The target is a PucR family transcriptional regulator from Eggerthellaceae, possibly a single domain of it. Its binding site comprises an exposed strand, the loop that follows, and the flanking helices.

Target sequence: MRYRDQLLAFVSYDRPPRGAIARSEADLVARIEAAGRLRCGVSQEVSLGQGDLAIRQARTALDAACDQGRPVVRWASLGLGAFRAAASADRLFAGTAQLYRSLLDEYDRAHGTELAATARAYAASFGEVRATAEALYQHPNTVRYRLRRIREELALPDVSDRELAALLVLAYSMTD

Starting binder, a 64-residue minibinder: MLRVIPIGMRPNPDGTTTFTFEITLRVGGRVRVFVVEVDVEDEDELDEALDELFEVVEEVDEED

Predicted complex (target, then binder):
């Protein structure tokens, strides 16, 4: 394909003007939006040694742009979702998170319980037991009992409340 | 510096093809990366999309 052979182009500034990256970014974004057929993810501004990080950020933001039907998404605009999206791109983390969700779902199906709903509410409350209990219309002691069962089912008996909350945030991550 | 690198191509079930490009914008010691997808039905649509991107690259290069 002729255009694959012609896609590599090198453009450099001999002497970059002040604010050049910000103006060039804005112009590039405007052109991408005007084209109407493009989807784009944009990284944070990084140092030269962090090129691989920027590529990963931009690819993750592109996935969000496609999912949201938006022409341009910036990594920085994703907030906490940016870290969940980055972790979901990692095969080990994504597979582990899926395993945790599956174990609780399977337990609930087999026993008629609500451990998965409890884990999700606990993650959404960032580990606040009272807020979790209120969201589930349950007593805080019921939530504490269920969190102990969750630890047992995930084989995490020695994980602190803070660590469990962080793990469940990553596994269930707030969607919107 | 702007650099445009093709990083992916995949056919879609509806007969279109998705092309993915990595655009690196470097000014001094700072970098920002754009990853762009375009869905096209044929080479003419790909040409149009690339011309739009190439025009942007040329405009950045002319700023001194």

The binder's third strand paired with the backbone of target R39, G41, S43 and V46, while its second strand and helix lay against the target's helices. All structures and binding effects here are computed estimates, untested by experiment. Mutations always refer to the binder, and each variant was compared with the working design, the best so far.

The first variant, E59Y, left the modelled interaction about as strong as before. In the binder's helix, glutamate had formed a salt bridge with target R31, whereas tyrosine found no steady partner. That bridge therefore seemed dispensable.

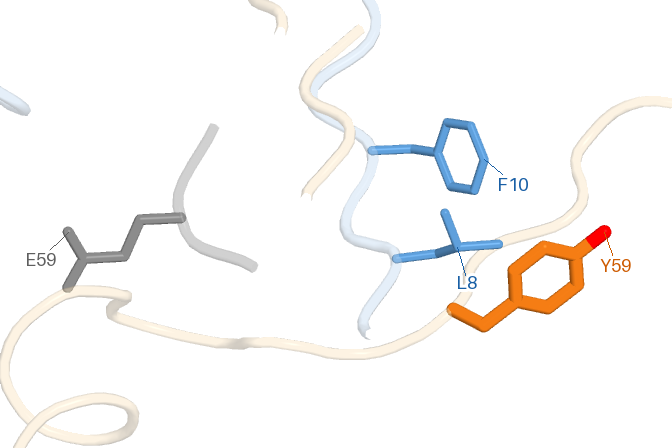
E59Y near target L8 and F10, with the old binder overlaid on the new pose (old side chain gray, new orange, target blue). Only one of the repeated predictions is pictured each time, with dashes for its possible hydrogen bonds; some don't hold up in repeat predictions, and the text doesn't count them.

E43H/D64N scored level with the starting design. Helix position 43 went from no steady contact to grazing target Y3. At the C-terminus, aspartate had brushed target P17, and asparagine reached P16 through R18 just as lightly.

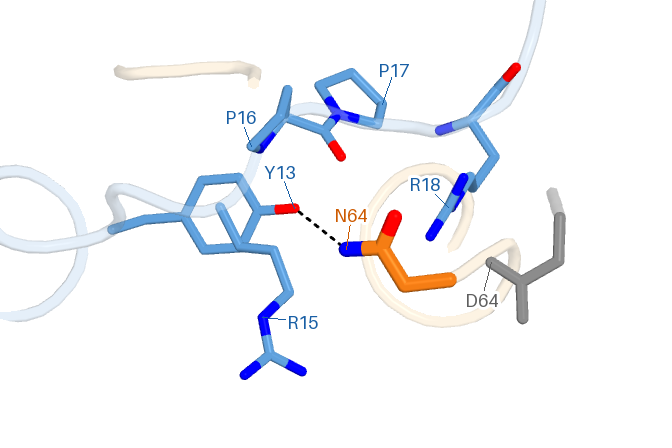
D64N, overlaid on the new pose, near target P16, P17 and R18.

With R32I, the modelled interaction became stronger. This third-strand arginine had packed against target E25, V42, Q44 and E45, formed a salt bridge with E25 and hydrogen-bonded to the S43 backbone, but it also sat near the like charge of target R74. Isoleucine gave up the polar bonds and lay against target I21, E25 and E45. Relief of repulsion and a new hydrophobic contact probably outweighed the losses, and a β-branched residue also suits a strand. R32I entered the working design.

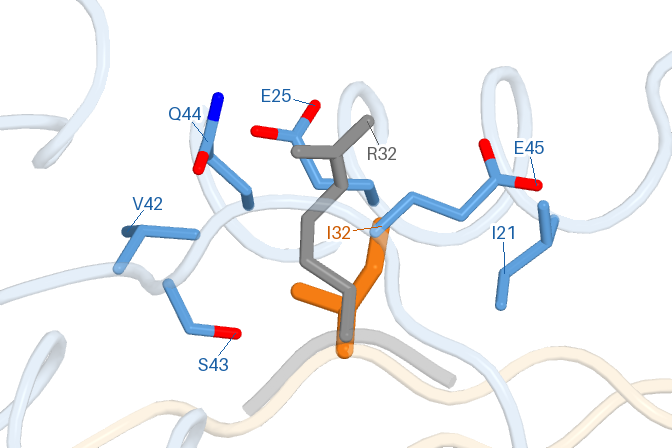
R32I among target I21, E25, S43 and E45.

F19I/E62F made no appreciable difference to the score. Second-strand position 19 had no steady target contact with either side chain. In the helix, phenylalanine 62 reached target Y13, which glutamate had not, but this aromatic contact came amid gains and losses elsewhere.

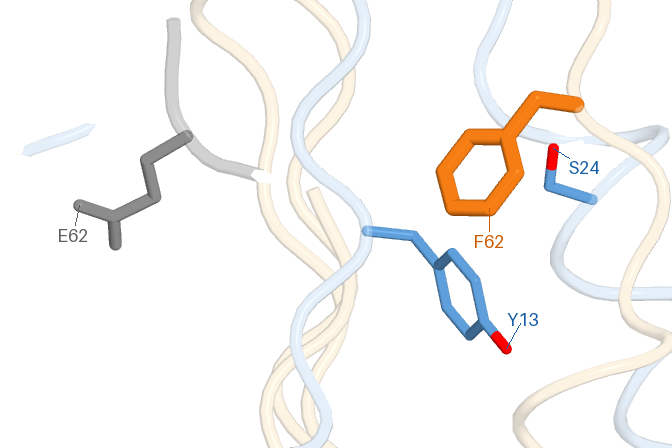
E62F, overlaid on the new pose, near target Y13 and S24.

The score also held steady for E52R. Glutamate in the binder's helix had only skimmed target R31 and A35, while arginine packed against A35. Binder E55 lost its salt bridge to target R31, so the charge reversal may simply have traded one small contribution for another.

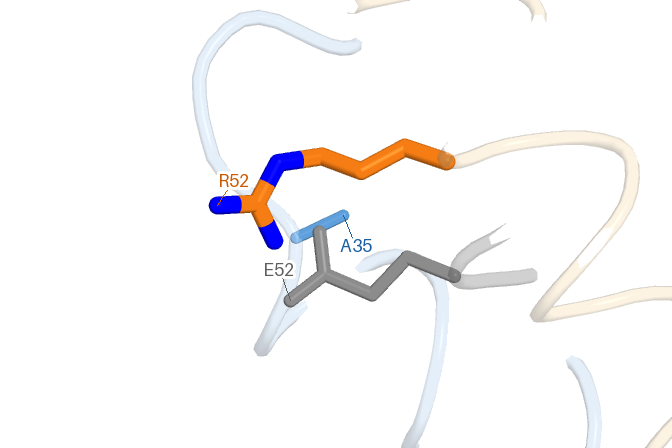
E52R beside target A35.

E22Q/V31L was neither superior nor inferior by the score. Glutamine at second-strand position 22 rested on target I55, as glutamate had. Leucine at third-strand position 31 kept valine's backbone hydrogen bond and packing with target V46 and also reached L48. Neither mutation was kept.

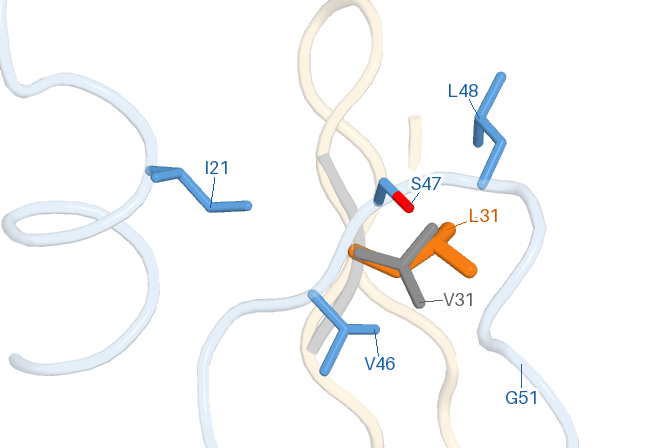
V31L near target V46 and L48.

I23K weakened the modelled interaction. Both side chains at this second-strand position made only glancing contact with target L28, so direct contacts hardly explain the result. The pose shifted, however, and binder L2 and L25 lost their packing on target V11 and I21. A charge in place of a hydrophobic side chain may have disturbed how the binder's sheet sat.

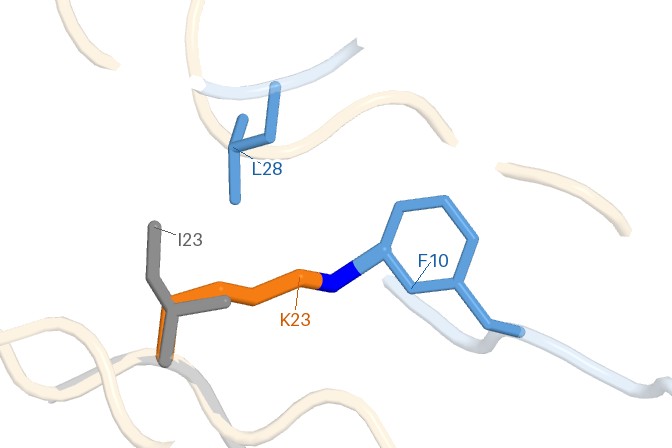
I23K near target F10 and L28.

For L2R/R30D, predicted binding was essentially unchanged. First-strand position 2 exchanged packing on target V11 for hydrogen bonds to S24 and a salt bridge with D27, though the arginine came close to target R31. At third-strand position 30, attraction to target E45 became a like-charge pairing. The pose moved, and the favorable and unfavorable changes may have cancelled.

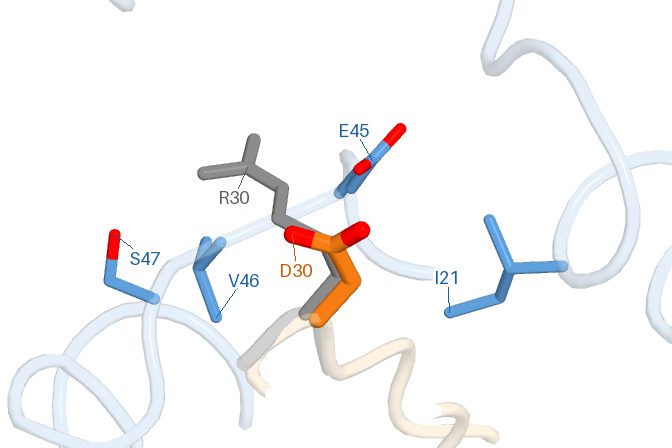
R30D near target I21, E45 and V46.

E22L/V31L proved superior by the score. Leucine 22 took over glutamate's contact with target I55, and leucine 31 preserved the backbone bond and packing with target V46. Elsewhere, binder R3 and F21 gained contacts with target F10 and L7, while a few others lapsed. The earlier E22Q/V31L differed only at position 22, which points to leucine there, at least alongside L31. A nonpolar side chain plausibly covers target I55 better than an acid or an amide. Both mutations were carried forward.

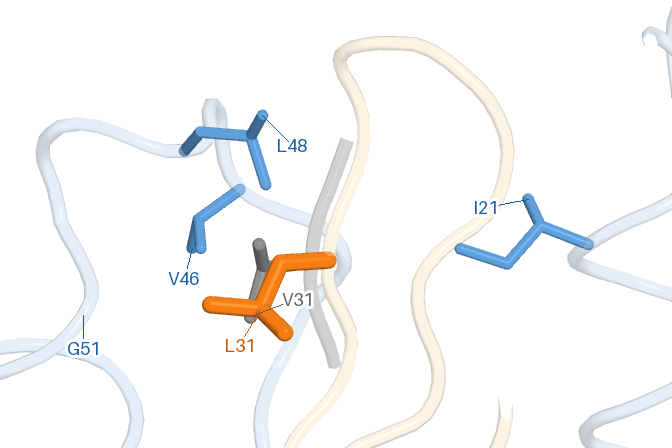
V31L near target I21, V46 and L48.

L2I/I5V, two conservative first-strand mutations, scored about the same as the new working design. Position 2 kept its backbone hydrogen bond to target V11 and added packing on P17. Position 5, previously without a steady contact, just grazed target L8.

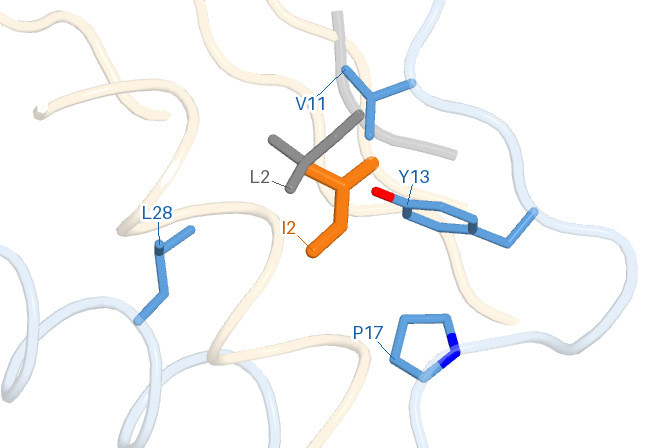
L2I near target V11 and P17.

Tested alone, D64N made the modelled interaction no stronger or weaker. The terminal aspartate had brushed target Y13 and S24, whereas asparagine packed on S24 and hydrogen-bonded to it. Binder M1, R3 and F21 lost contacts, perhaps offsetting the new bond.

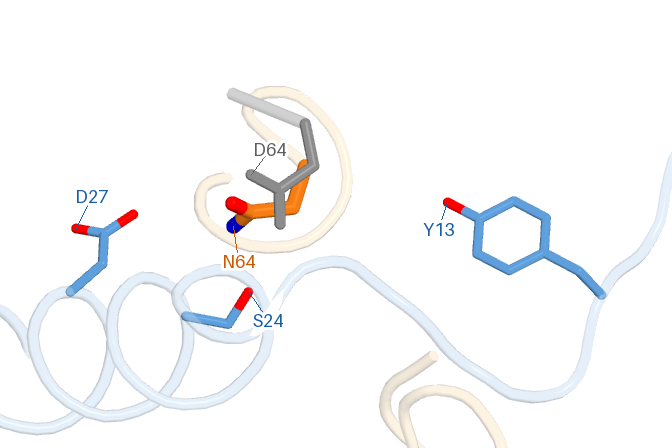
D64N near target Y13, S24 and D27.

The modelled interaction grew stronger with V27M/V56M. On the second strand, valine 27 had touched target P16 and I21, and methionine added A20. In the helix, valine 56 had packed only on target R31, while methionine also reached target L28, I32 and L38. Binder I23 now packed on target L28 as well. Long, flexible side chains probably filled hydrophobic space beyond valine's reach, although neither mutation can be credited separately. Both joined the working design.

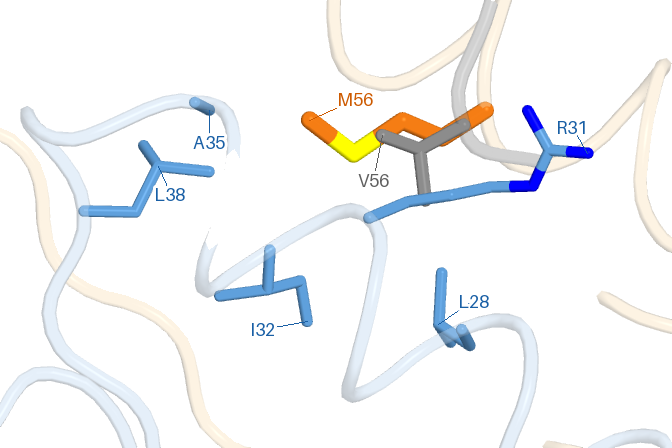
V56M among target L28, R31, I32 and L38.

V33I/E37D, both on the third strand, left the score about where it was. Isoleucine 33 retained valine's hydrogen bonds to target S43 and packing on A54 and I55, and added A58. The shorter aspartate 37 lost the salt bridge to target R39 but kept the backbone bond to it and the contact with L62. The strand pairing thus survived.

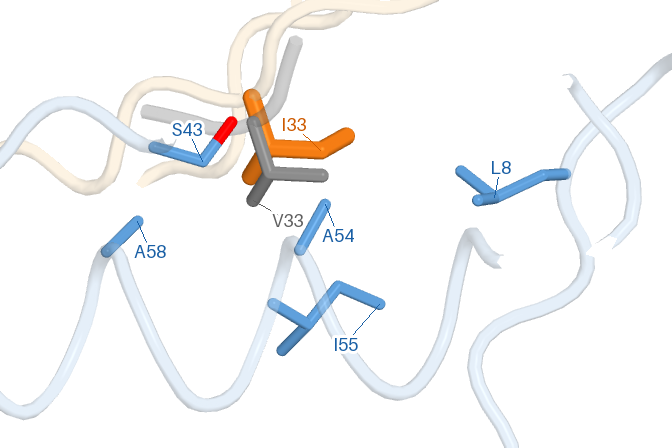
V33I near target S43, A54, I55 and A58.

V33R/F34Y was far inferior by the score. Arginine 33 kept the bonds to target S43 and added one to the G51 backbone, but brought a bulky charge against nonpolar A54 and I55. Tyrosine 34 still packed on target L28, C40 and V42, but lost phenylalanine's contact with E25. The pose shifted, and binder L25, M27 and I32 lost contacts with target S24, A20 and I21, respectively. Burying polar groups on both faces of the paired strand was probably costly, though either mutation could have dominated.

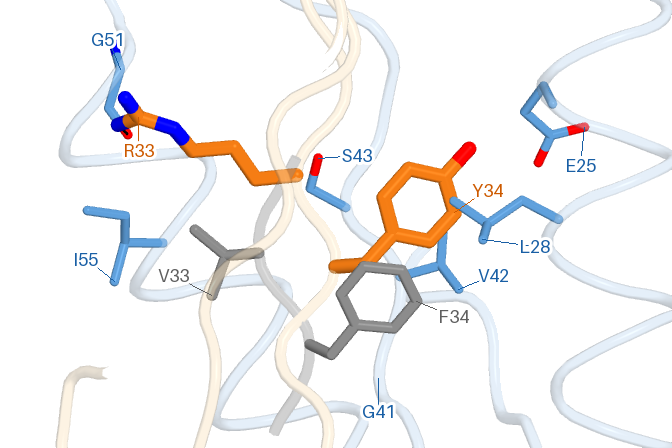
V33R and F34Y among target E25, L28, V42, S43, G51 and I55.

V35L had little effect on predicted binding. Like valine, leucine at this third-strand position bonded to the backbone of target G41 and packed on A58, R59 and L62. The extra carbon reached no new partner, and binder L22 lost its contact with target I55.

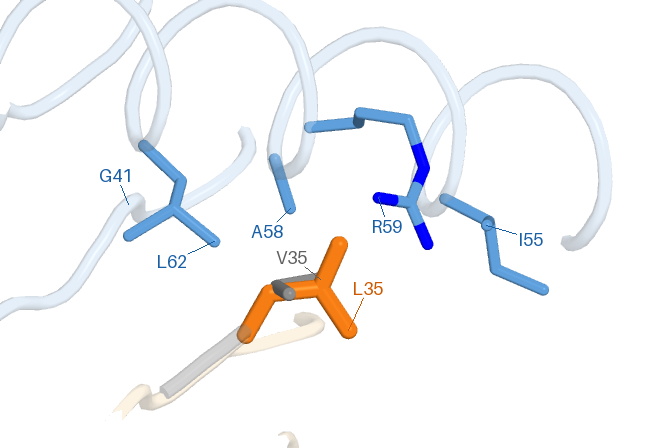
V35L near target G41, A58, R59 and L62.

D61S likewise scored on a par with the working design. Neither side chain at this helix position held a steady target contact, which probably explains why removing the charge mattered so little.

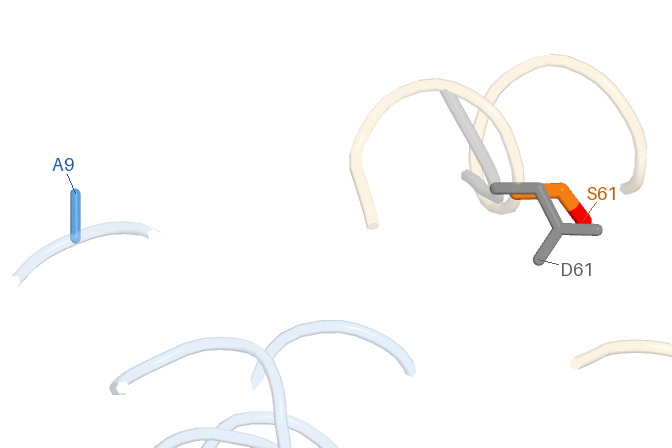
D61S with target A9.

With R30F, the modelled interaction stayed much the same. Phenylalanine kept arginine's packing on target E45 but could not form its salt bridge. Together with the earlier variant carrying aspartate here, this suggested that the bridge contributed little.

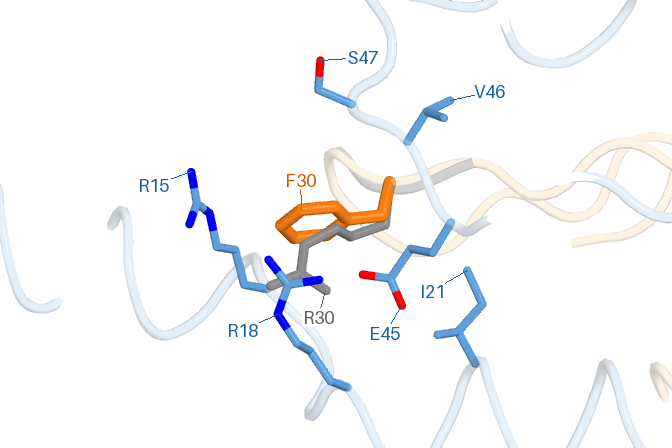
R30F near target I21, E45 and V46.

The best design overall was E22L/V27M/V31L/R32I/V56M. It was far superior to the start by the score, and its interface was predicted with confidence.

Final sequence: MLRVIPIGMRPNPDGTTTFTFLITLRMGGRLIVFVVEVDVEDEDELDEALDELFEMVEEVDEED

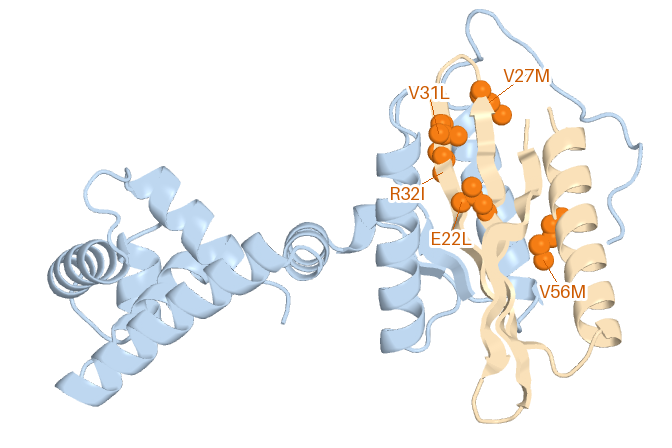
The final complex, with the target pale blue, the binder pale orange and the mutated side chains as orange spheres.

For this target, the predictions favor a binder that pairs a strand with the exposed backbone and covers both sides with nonpolar side chains. Binder positions 37, 35, 33, 31 and 29 carry the pairing, to target R39, G41, S43, V46 and L48, respectively. On one side, modest aliphatic residues at 33 and 35, with leucine at 22, suit the target helix bearing A54, I55, A58 and L62. On the other, isoleucine at 32 and phenylalanine at 34 suit target I21, L28, C40 and V42. Methionines at 27 and 56, favored as a pair, extend that cover toward target A20 and I32.

The predictions argue against lysine at binder position 23, arginine at 32, and the combination of arginine at 33 with tyrosine at 34. Salt bridges from binder positions 30, 37 and 59 appeared optional, and added contacts near the termini brought no predicted gain.